Interviewer: The target is a FeoA family protein from Thermodesulfobacteriota: MKRMSLADLQRGKKYLITGYRETVSGYGDKLFKMGFVEGTPVQLAPVALKDPVVVEVRGSRIALRKNEAQLVYVKEVSDA

The starting nanobody, numbered sequentially, is: QVQLQESGGGLVQPGGSLRLSCAASGRPPGANYMSWFRQAPGKEREFVAVASLGRDIAFYADSVQGRFTVSRDDAKNTVYLQMNSLKPEDTAVYYCAIPEEDKNDKVYQYWGQGTQVTVSS

Predicted complex (target, then binder):
Amino acid sequence: MKRMSLADLQRGKKYLITGYRETVSGYGDKLFKMGFVEGTPVQLAPVALKDPVVVEVRGSRIALRKNEAQLVYVKEVSDA
Amino acid sequence: QVQLQESGGGLVQPGGSLRLSCAASGRPPGANYMSWFRQAPGKEREFVAVASLGRDIAFYADSVQGRFTVSRDDAKNTVYLQMNSLKPEDTAVYYCAIPEEDKNDKVYQYWGQGTQVTVSS
């Protein structure tokens, strides 16, 4: 069962970060320090880029390569 | 259903401080994080901060980093936002938010009613 990641975002939808894939390289620690922490809101940035993936997080736009984006898990959210 | 009520807003001069509170009531949420957002007139609602209880850490929007501090008191189901060195650009209605997953695995973001913060001379 595949979890949704930052590589799977759809334009116009909002997401929350729910975790990371563990990696041997410790790259998850770099992502953690960049603010990709559980509970952080995220959405696809309104730019016409195919690669890298550009997301809006913490009020900033951050570019991630596909292999980086695949390490960050998300879940889609709606307003109540 | 969880209900959220913000308080602590008001009028303050530039450079001043305010402390906002967000009290959760009703059925306690199981979420490991609570967040703050704000919306200024004519602008979209924007992220301010998140407190992640599971990691005992917080993250902030770049525009407030170093000036705002978020914290939680889990015994009181309350989240706080300490706002220092306030600027006119911080003027907005401030909302707290908590995610909740329903029985069908849909995730909803629940919002409080908001508290007005005005930073002006």

Designer: All structures here are models, so every effect on binding is a prediction rather than a measurement.

Interviewer: What does Y to D at position 108 do?

Designer: It ranks lower than the starting design. The CDR3 tyrosine rests against the target's S78 and A80, while the aspartate mutant has no reliable binding pose. A negative charge may be unwelcome so near the target's D79.

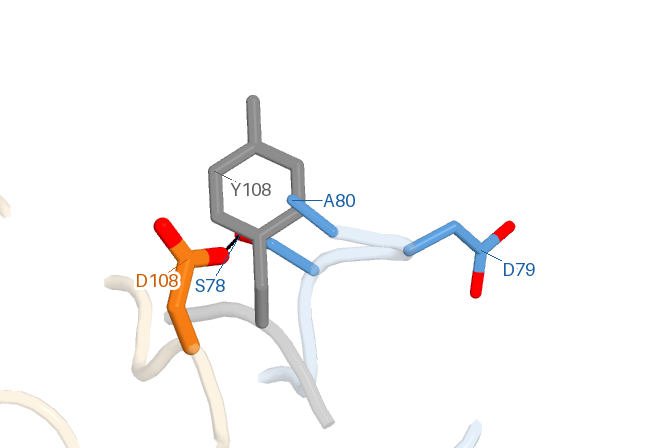
Y to D at position 108 near target S78, D79 and A80, with the old side chain gray, the new one orange and target residues blue. Here and below, any dashes link polar atoms that lie close in one sampled model; the text counts only contacts that most of the models share.

Interviewer: And Q to R at position 109?

Designer: The predicted effect is strongly negative. The glutamine's backbone hydrogen-bonds to the backbone of target S78 and A80. Arginine could in principle do the same, so those bonds don't explain why the modeled complex becomes uncertain.

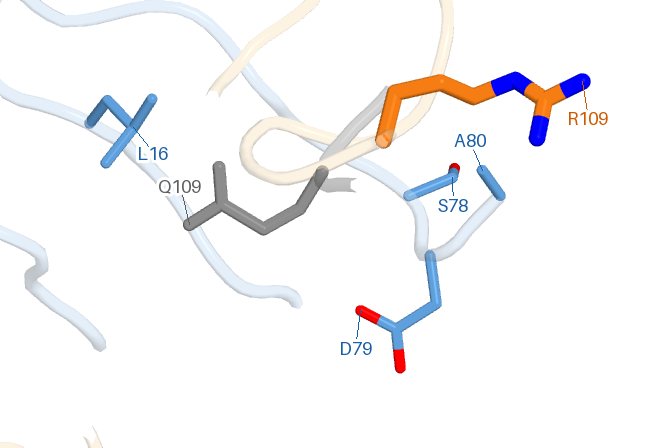
Q to R at position 109, laid onto the earlier pose, near target S78, D79 and A80.

Interviewer: In CDR2, what about I to R at position 57?

Designer: It ranks about level, so isoleucine stays. Arginine keeps the contact with target F32 but loses V37, while the binder's V107 gains a backbone bond to target E76.

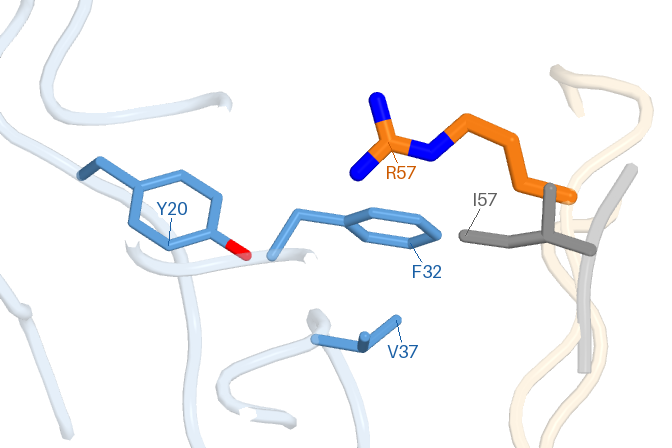
I to R at position 57 near target F32 and V37.

Interviewer: What happens with F to S at position 59?

Designer: This mutant ranks higher and becomes the best design so far. The CDR2 phenylalanine touches target G35, V37 and R58; serine keeps V37 and can hydrogen-bond to T40. The binder's F47 now reaches T40 too, and its V107 bonds to the backbone of target E76. Removing the ring may let the surfaces settle closer.

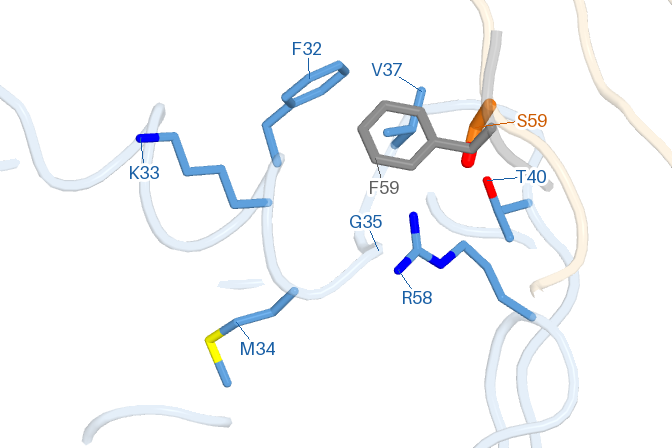
F to S at position 59 near target G35, V37, T40 and R58.

Interviewer: With that serine in place, P to V at position 99?

Designer: The predicted effect is positive, so valine is carried forward too. Both residues touch target L16, but the surroundings change. The binder's D102 and N104 gain backbone-mediated hydrogen bonds to target K75, and its D105 meets M4, while Y108 and W111 lose some contact with target A80 and D79. Releasing proline's backbone constraint probably lets CDR3 rearrange.

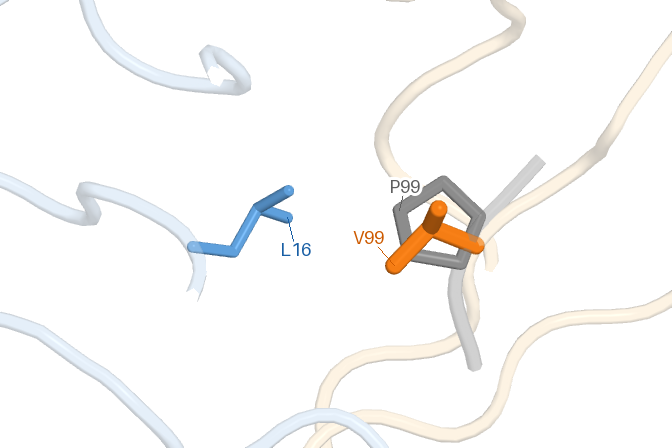
P to V at position 99 beside target L16.

Interviewer: How does D to W at position 56 fare?

Designer: It ranks lower than the best design so far. Neither residue makes lasting contact with the target from this CDR2 position, so the contacts offer no explanation.

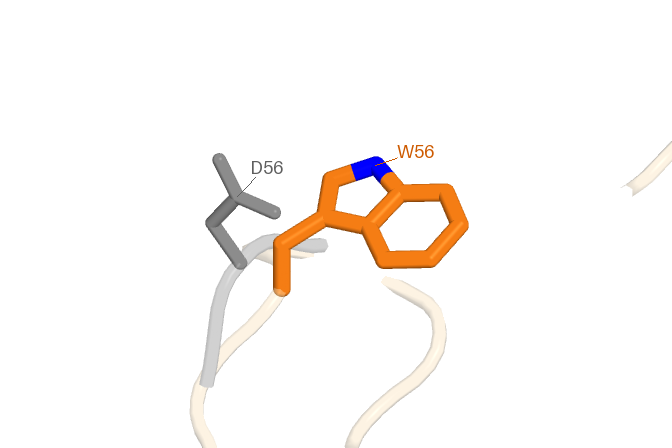
D to W at position 56, with no target residue close enough to draw.

Interviewer: Take Y to T at position 33 together with V to N at position 107.

Designer: The pair ranks much lower, and its placement is uncertain. In CDR1, Y33 covers target L16, E38 and G39. In CDR3, V107 lies against target L16, K75 and V77, with backbone bonds to E76 and S78. Both edits give up nonpolar surface around L16, a plausible cost, though I can't separate their effects.

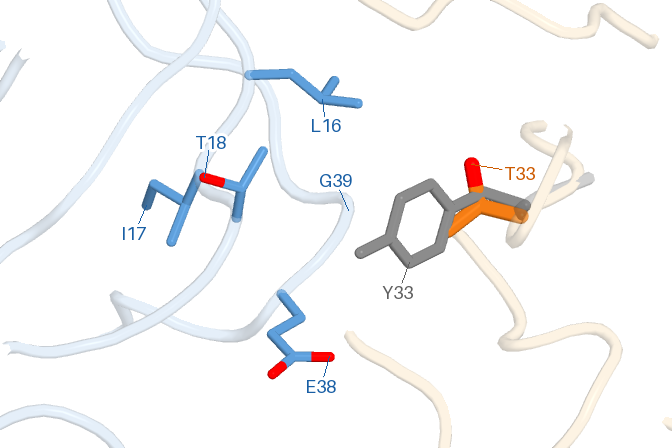
Y to T at position 33, laid onto the earlier pose, near target L16, E38 and G39.

Interviewer: What about V to I at position 50 with A to L at position 58?

Designer: Their predicted effect is strongly negative. These CDR2 positions still touch target G39 and graze V37, respectively, but the binder's D62 loses its packing against target R58. Either larger side chain could be crowding the interface.

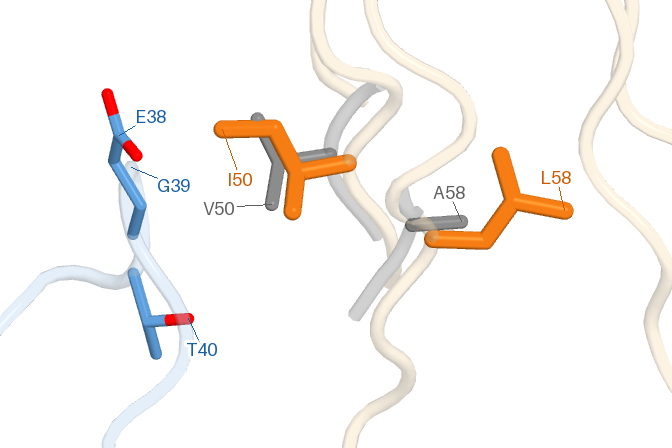
V to I at position 50 and A to L at position 58, with target E38, G39 and T40.

Interviewer: And Y to L at position 110?

Designer: That ranks far lower. The tyrosine, at the end of CDR3, leans on target A80, and with leucine the model finds no dependable arrangement. The ring may support the loop as well as touch the target.

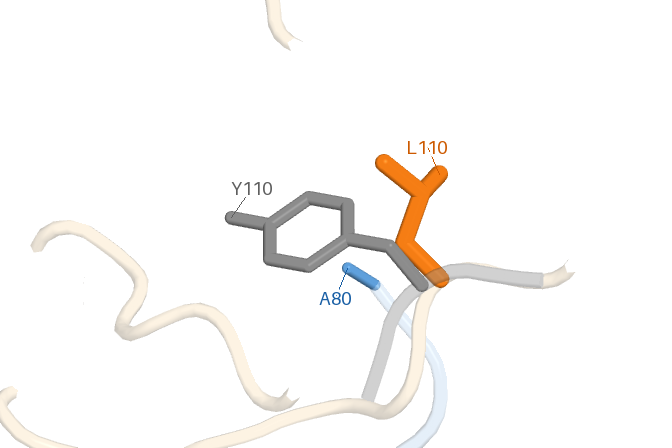
Y to L at position 110, laid onto the earlier pose, beside target A80.

Interviewer: What does S to R at position 59 give?

Designer: A large negative predicted effect. Serine's contact with target V37 and hydrogen bond to T40 give way to an arginine contact with F32. The binder's Y108 regains target A80, but its F47, D105 and W111 lose contacts with T40, M4 and D79. The long side chain seems to displace the binder.

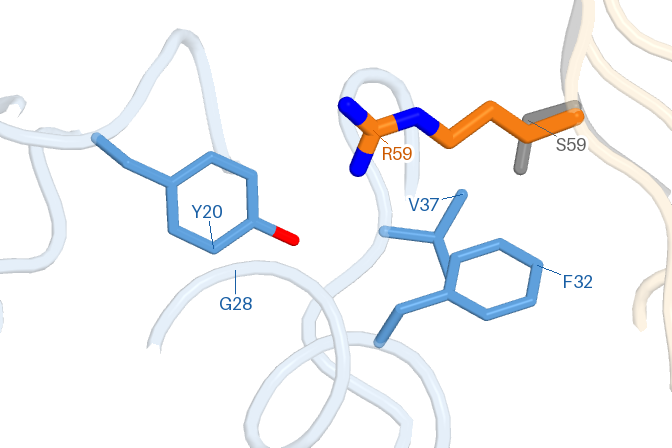
S to R at position 59, with the old binder laid onto the new pose, near target F32 and V37.

Interviewer: And S to W at position 59?

Designer: It ranks much lower too, with no convincing pose to replace serine's fit against target V37 and T40. Serine outranks phenylalanine, arginine and tryptophan here, which suggests limited room.

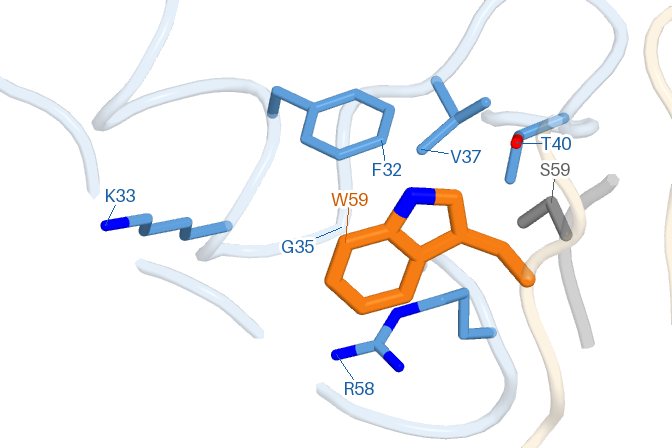
S to W at position 59 near target V37, T40 and R58.

Interviewer: In CDR3, K to H at position 106?

Designer: The predicted effect is neutral, and lysine stays. It only brushes target K75, E76 and S78. Histidine sits more firmly against E76, to no evident benefit.

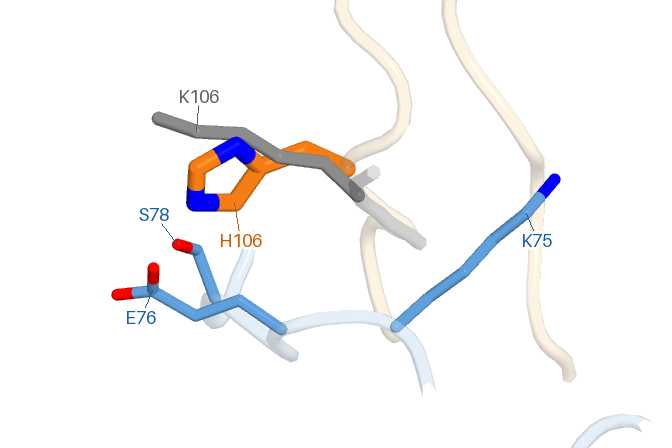
K to H at position 106 near target K75, E76 and S78.

Interviewer: How about V to Y at position 50?

Designer: This mutant ranks far lower and has no trustworthy pose. Valine meets target G39, which has no side chain, so the target's backbone is close and a ring probably cannot fit.

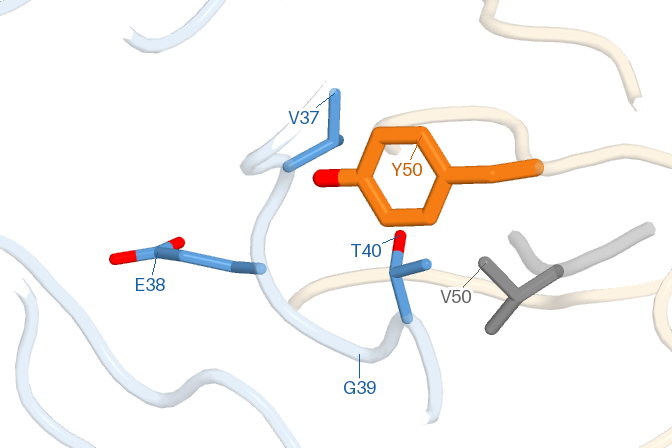
V to Y at position 50 near target E38, G39 and T40.

Interviewer: What if K to E at position 103 accompanies K to V at position 106?

Designer: The predicted effect is sharply negative, and the binding mode becomes unclear. Both lysines only skim the target, around K75. Together the edits make an acidic CDR3 more negative near target E76, which might matter, but neither is isolated.

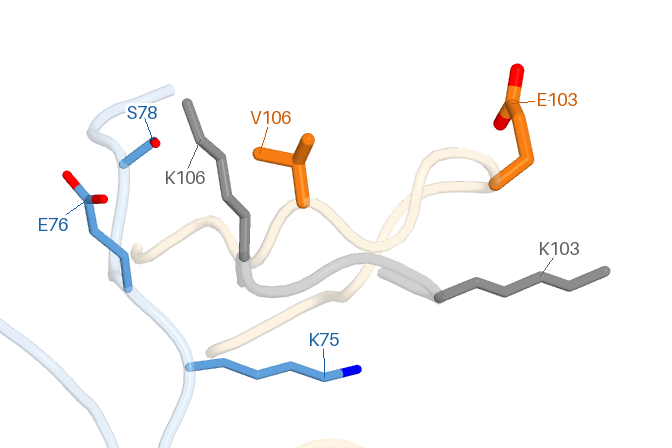
K to E at position 103 and K to V at position 106, with target K75, E76 and S78.

Interviewer: And E to D at position 101?

Designer: The ranking is essentially unchanged, so glutamate stays. The shorter acid keeps CDR3's salt bridge to target K75. The binder's K106 gains contact with target E76, while its D102 lets go of K75, and its D105 of M4 and E76.

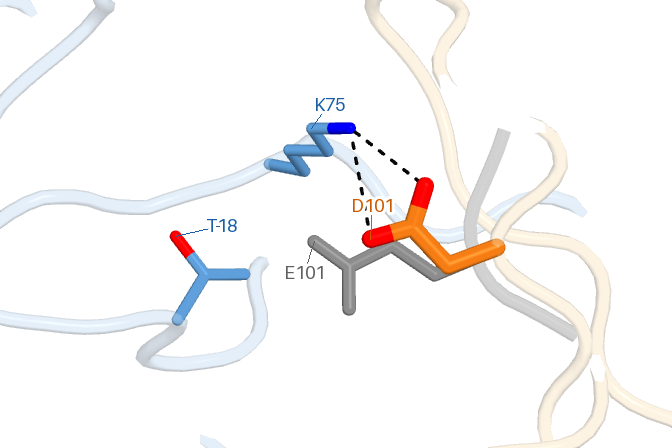
E to D at position 101 near target T18 and K75.

Interviewer: What about D to N at position 105 with Y to T at position 108?

Designer: The pair ranks higher and becomes the best design so far. Asparagine keeps the contact with target M4 and the backbone bond to E76, and adds a hydrogen bond to the backbone of K2. Threonine touches target A80 in place of tyrosine's S78, and the binder's N104 loses its bond to target K75. Unlike aspartate, asparagine can donate a side-chain hydrogen bond and brings no charge near E76. That may help, but the credit belongs to the pair.

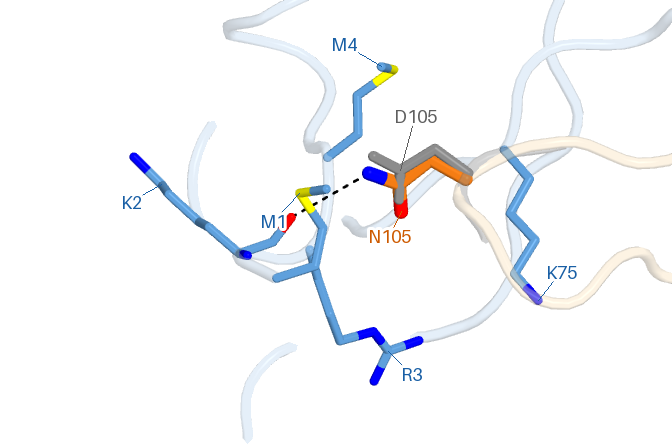
D to N at position 105 near target K2, M4 and K75.

Interviewer: From there, V to L at position 107?

Designer: It ranks about equal, and valine is kept. Leucine covers the same target L16, K75 and V77, keeping the backbone bond to S78 but losing the one to E76. Elsewhere, the binder's S52 and W111 gain contacts with target E38 and D79, while its R55, Y60 and N105 lose links to E38, R58 and K2. The patch appears to accept either aliphatic residue.

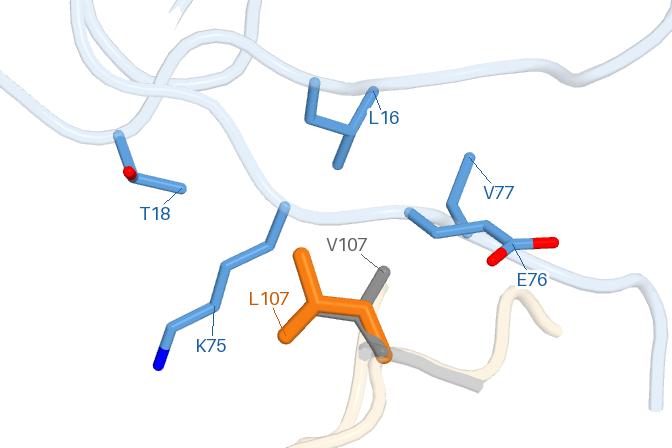
V to L at position 107 near target L16, K75, E76 and V77.

Interviewer: What does V to L at position 50 do?

Designer: Its predicted effect is negative. Leucine still meets target G39, but the binder's Y60 loses its backbone hydrogen bond to target R58. The extra bulk may push the surfaces apart.

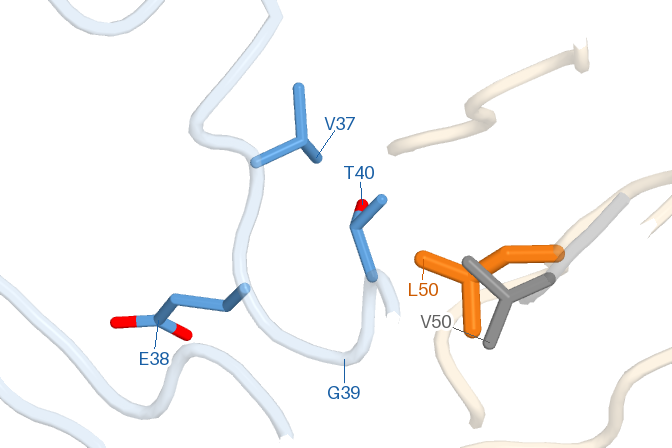
V to L at position 50 near target E38, G39 and T40.

Interviewer: And V to L at position 50 plus A to T at position 58?

Designer: This also ranks lower than the best design so far. Leucine touches target G39 and T40, threonine only grazes V37 as alanine does, and the binder's E101 loses its salt bridge to target K75. Every mutant that enlarges position 50 falls behind, consistent with a tight space.

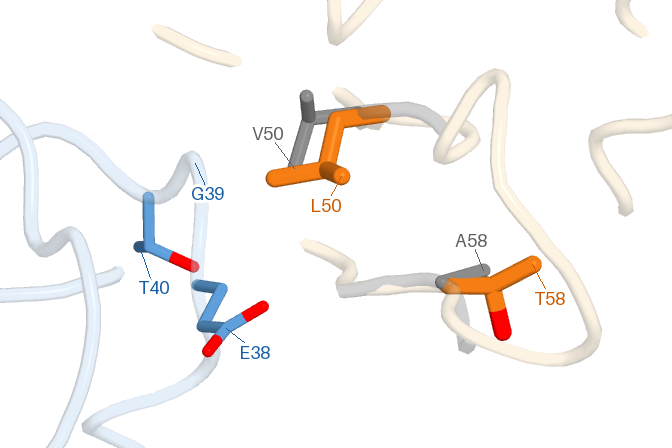
V to L at position 50 and A to T at position 58, with target E38, G39 and T40.

Interviewer: Which design ranks highest overall?

Designer: The one carrying F to S at position 59, P to V at position 99, D to N at position 105 and Y to T at position 108. It ranks far higher than the start, with moderate confidence in its predicted interface.

Its sequence is: QVQLQESGGGLVQPGGSLRLSCAASGRPPGANYMSWFRQAPGKEREFVAVASLGRDIASYADSVQGRFTVSRDDAKNTVYLQMNSLKPEDTAVYYCAIVEEDKNNKVTQYWGQGTQVTVSS

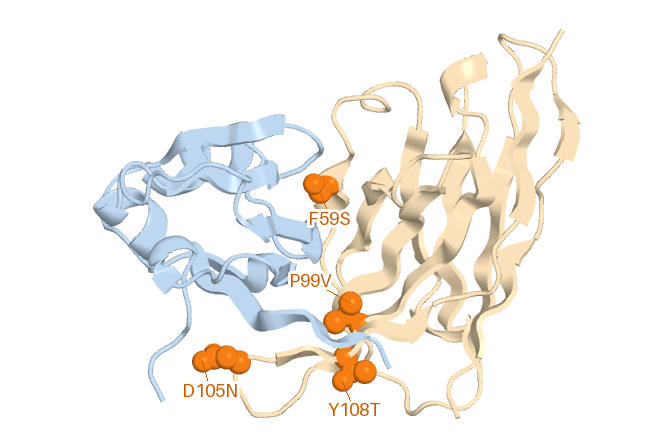
The whole final complex, with the target pale blue, the binder pale orange and the side chains that differ from the start as orange spheres.

Interviewer: So what does this target want from a binder?

Designer: The predictions favor a CDR3 that pairs its backbone with target E76, S78 and A80 through binder positions 105, 107 and 109. That goes with valine or leucine at 107 against target L16 and V77, valine over proline at 99, and an acid at 101 for target K75. They favor N105 and T108 as a pair, and keeping Q109 and Y110.

Along the target's V37 to P41, they favor small side chains, serine at 59 and valine at 50. Around these, the binder keeps Y33 against target G39, F37 and F47 against P41, and salt bridges from R55 to target E38 and D62 to target R58.

The predictions argue against bulk at binder positions 50 and 59, tryptophan at 56 and aspartate at 108, and against making 33 and 107 both small and polar or removing both lysines at 103 and 106.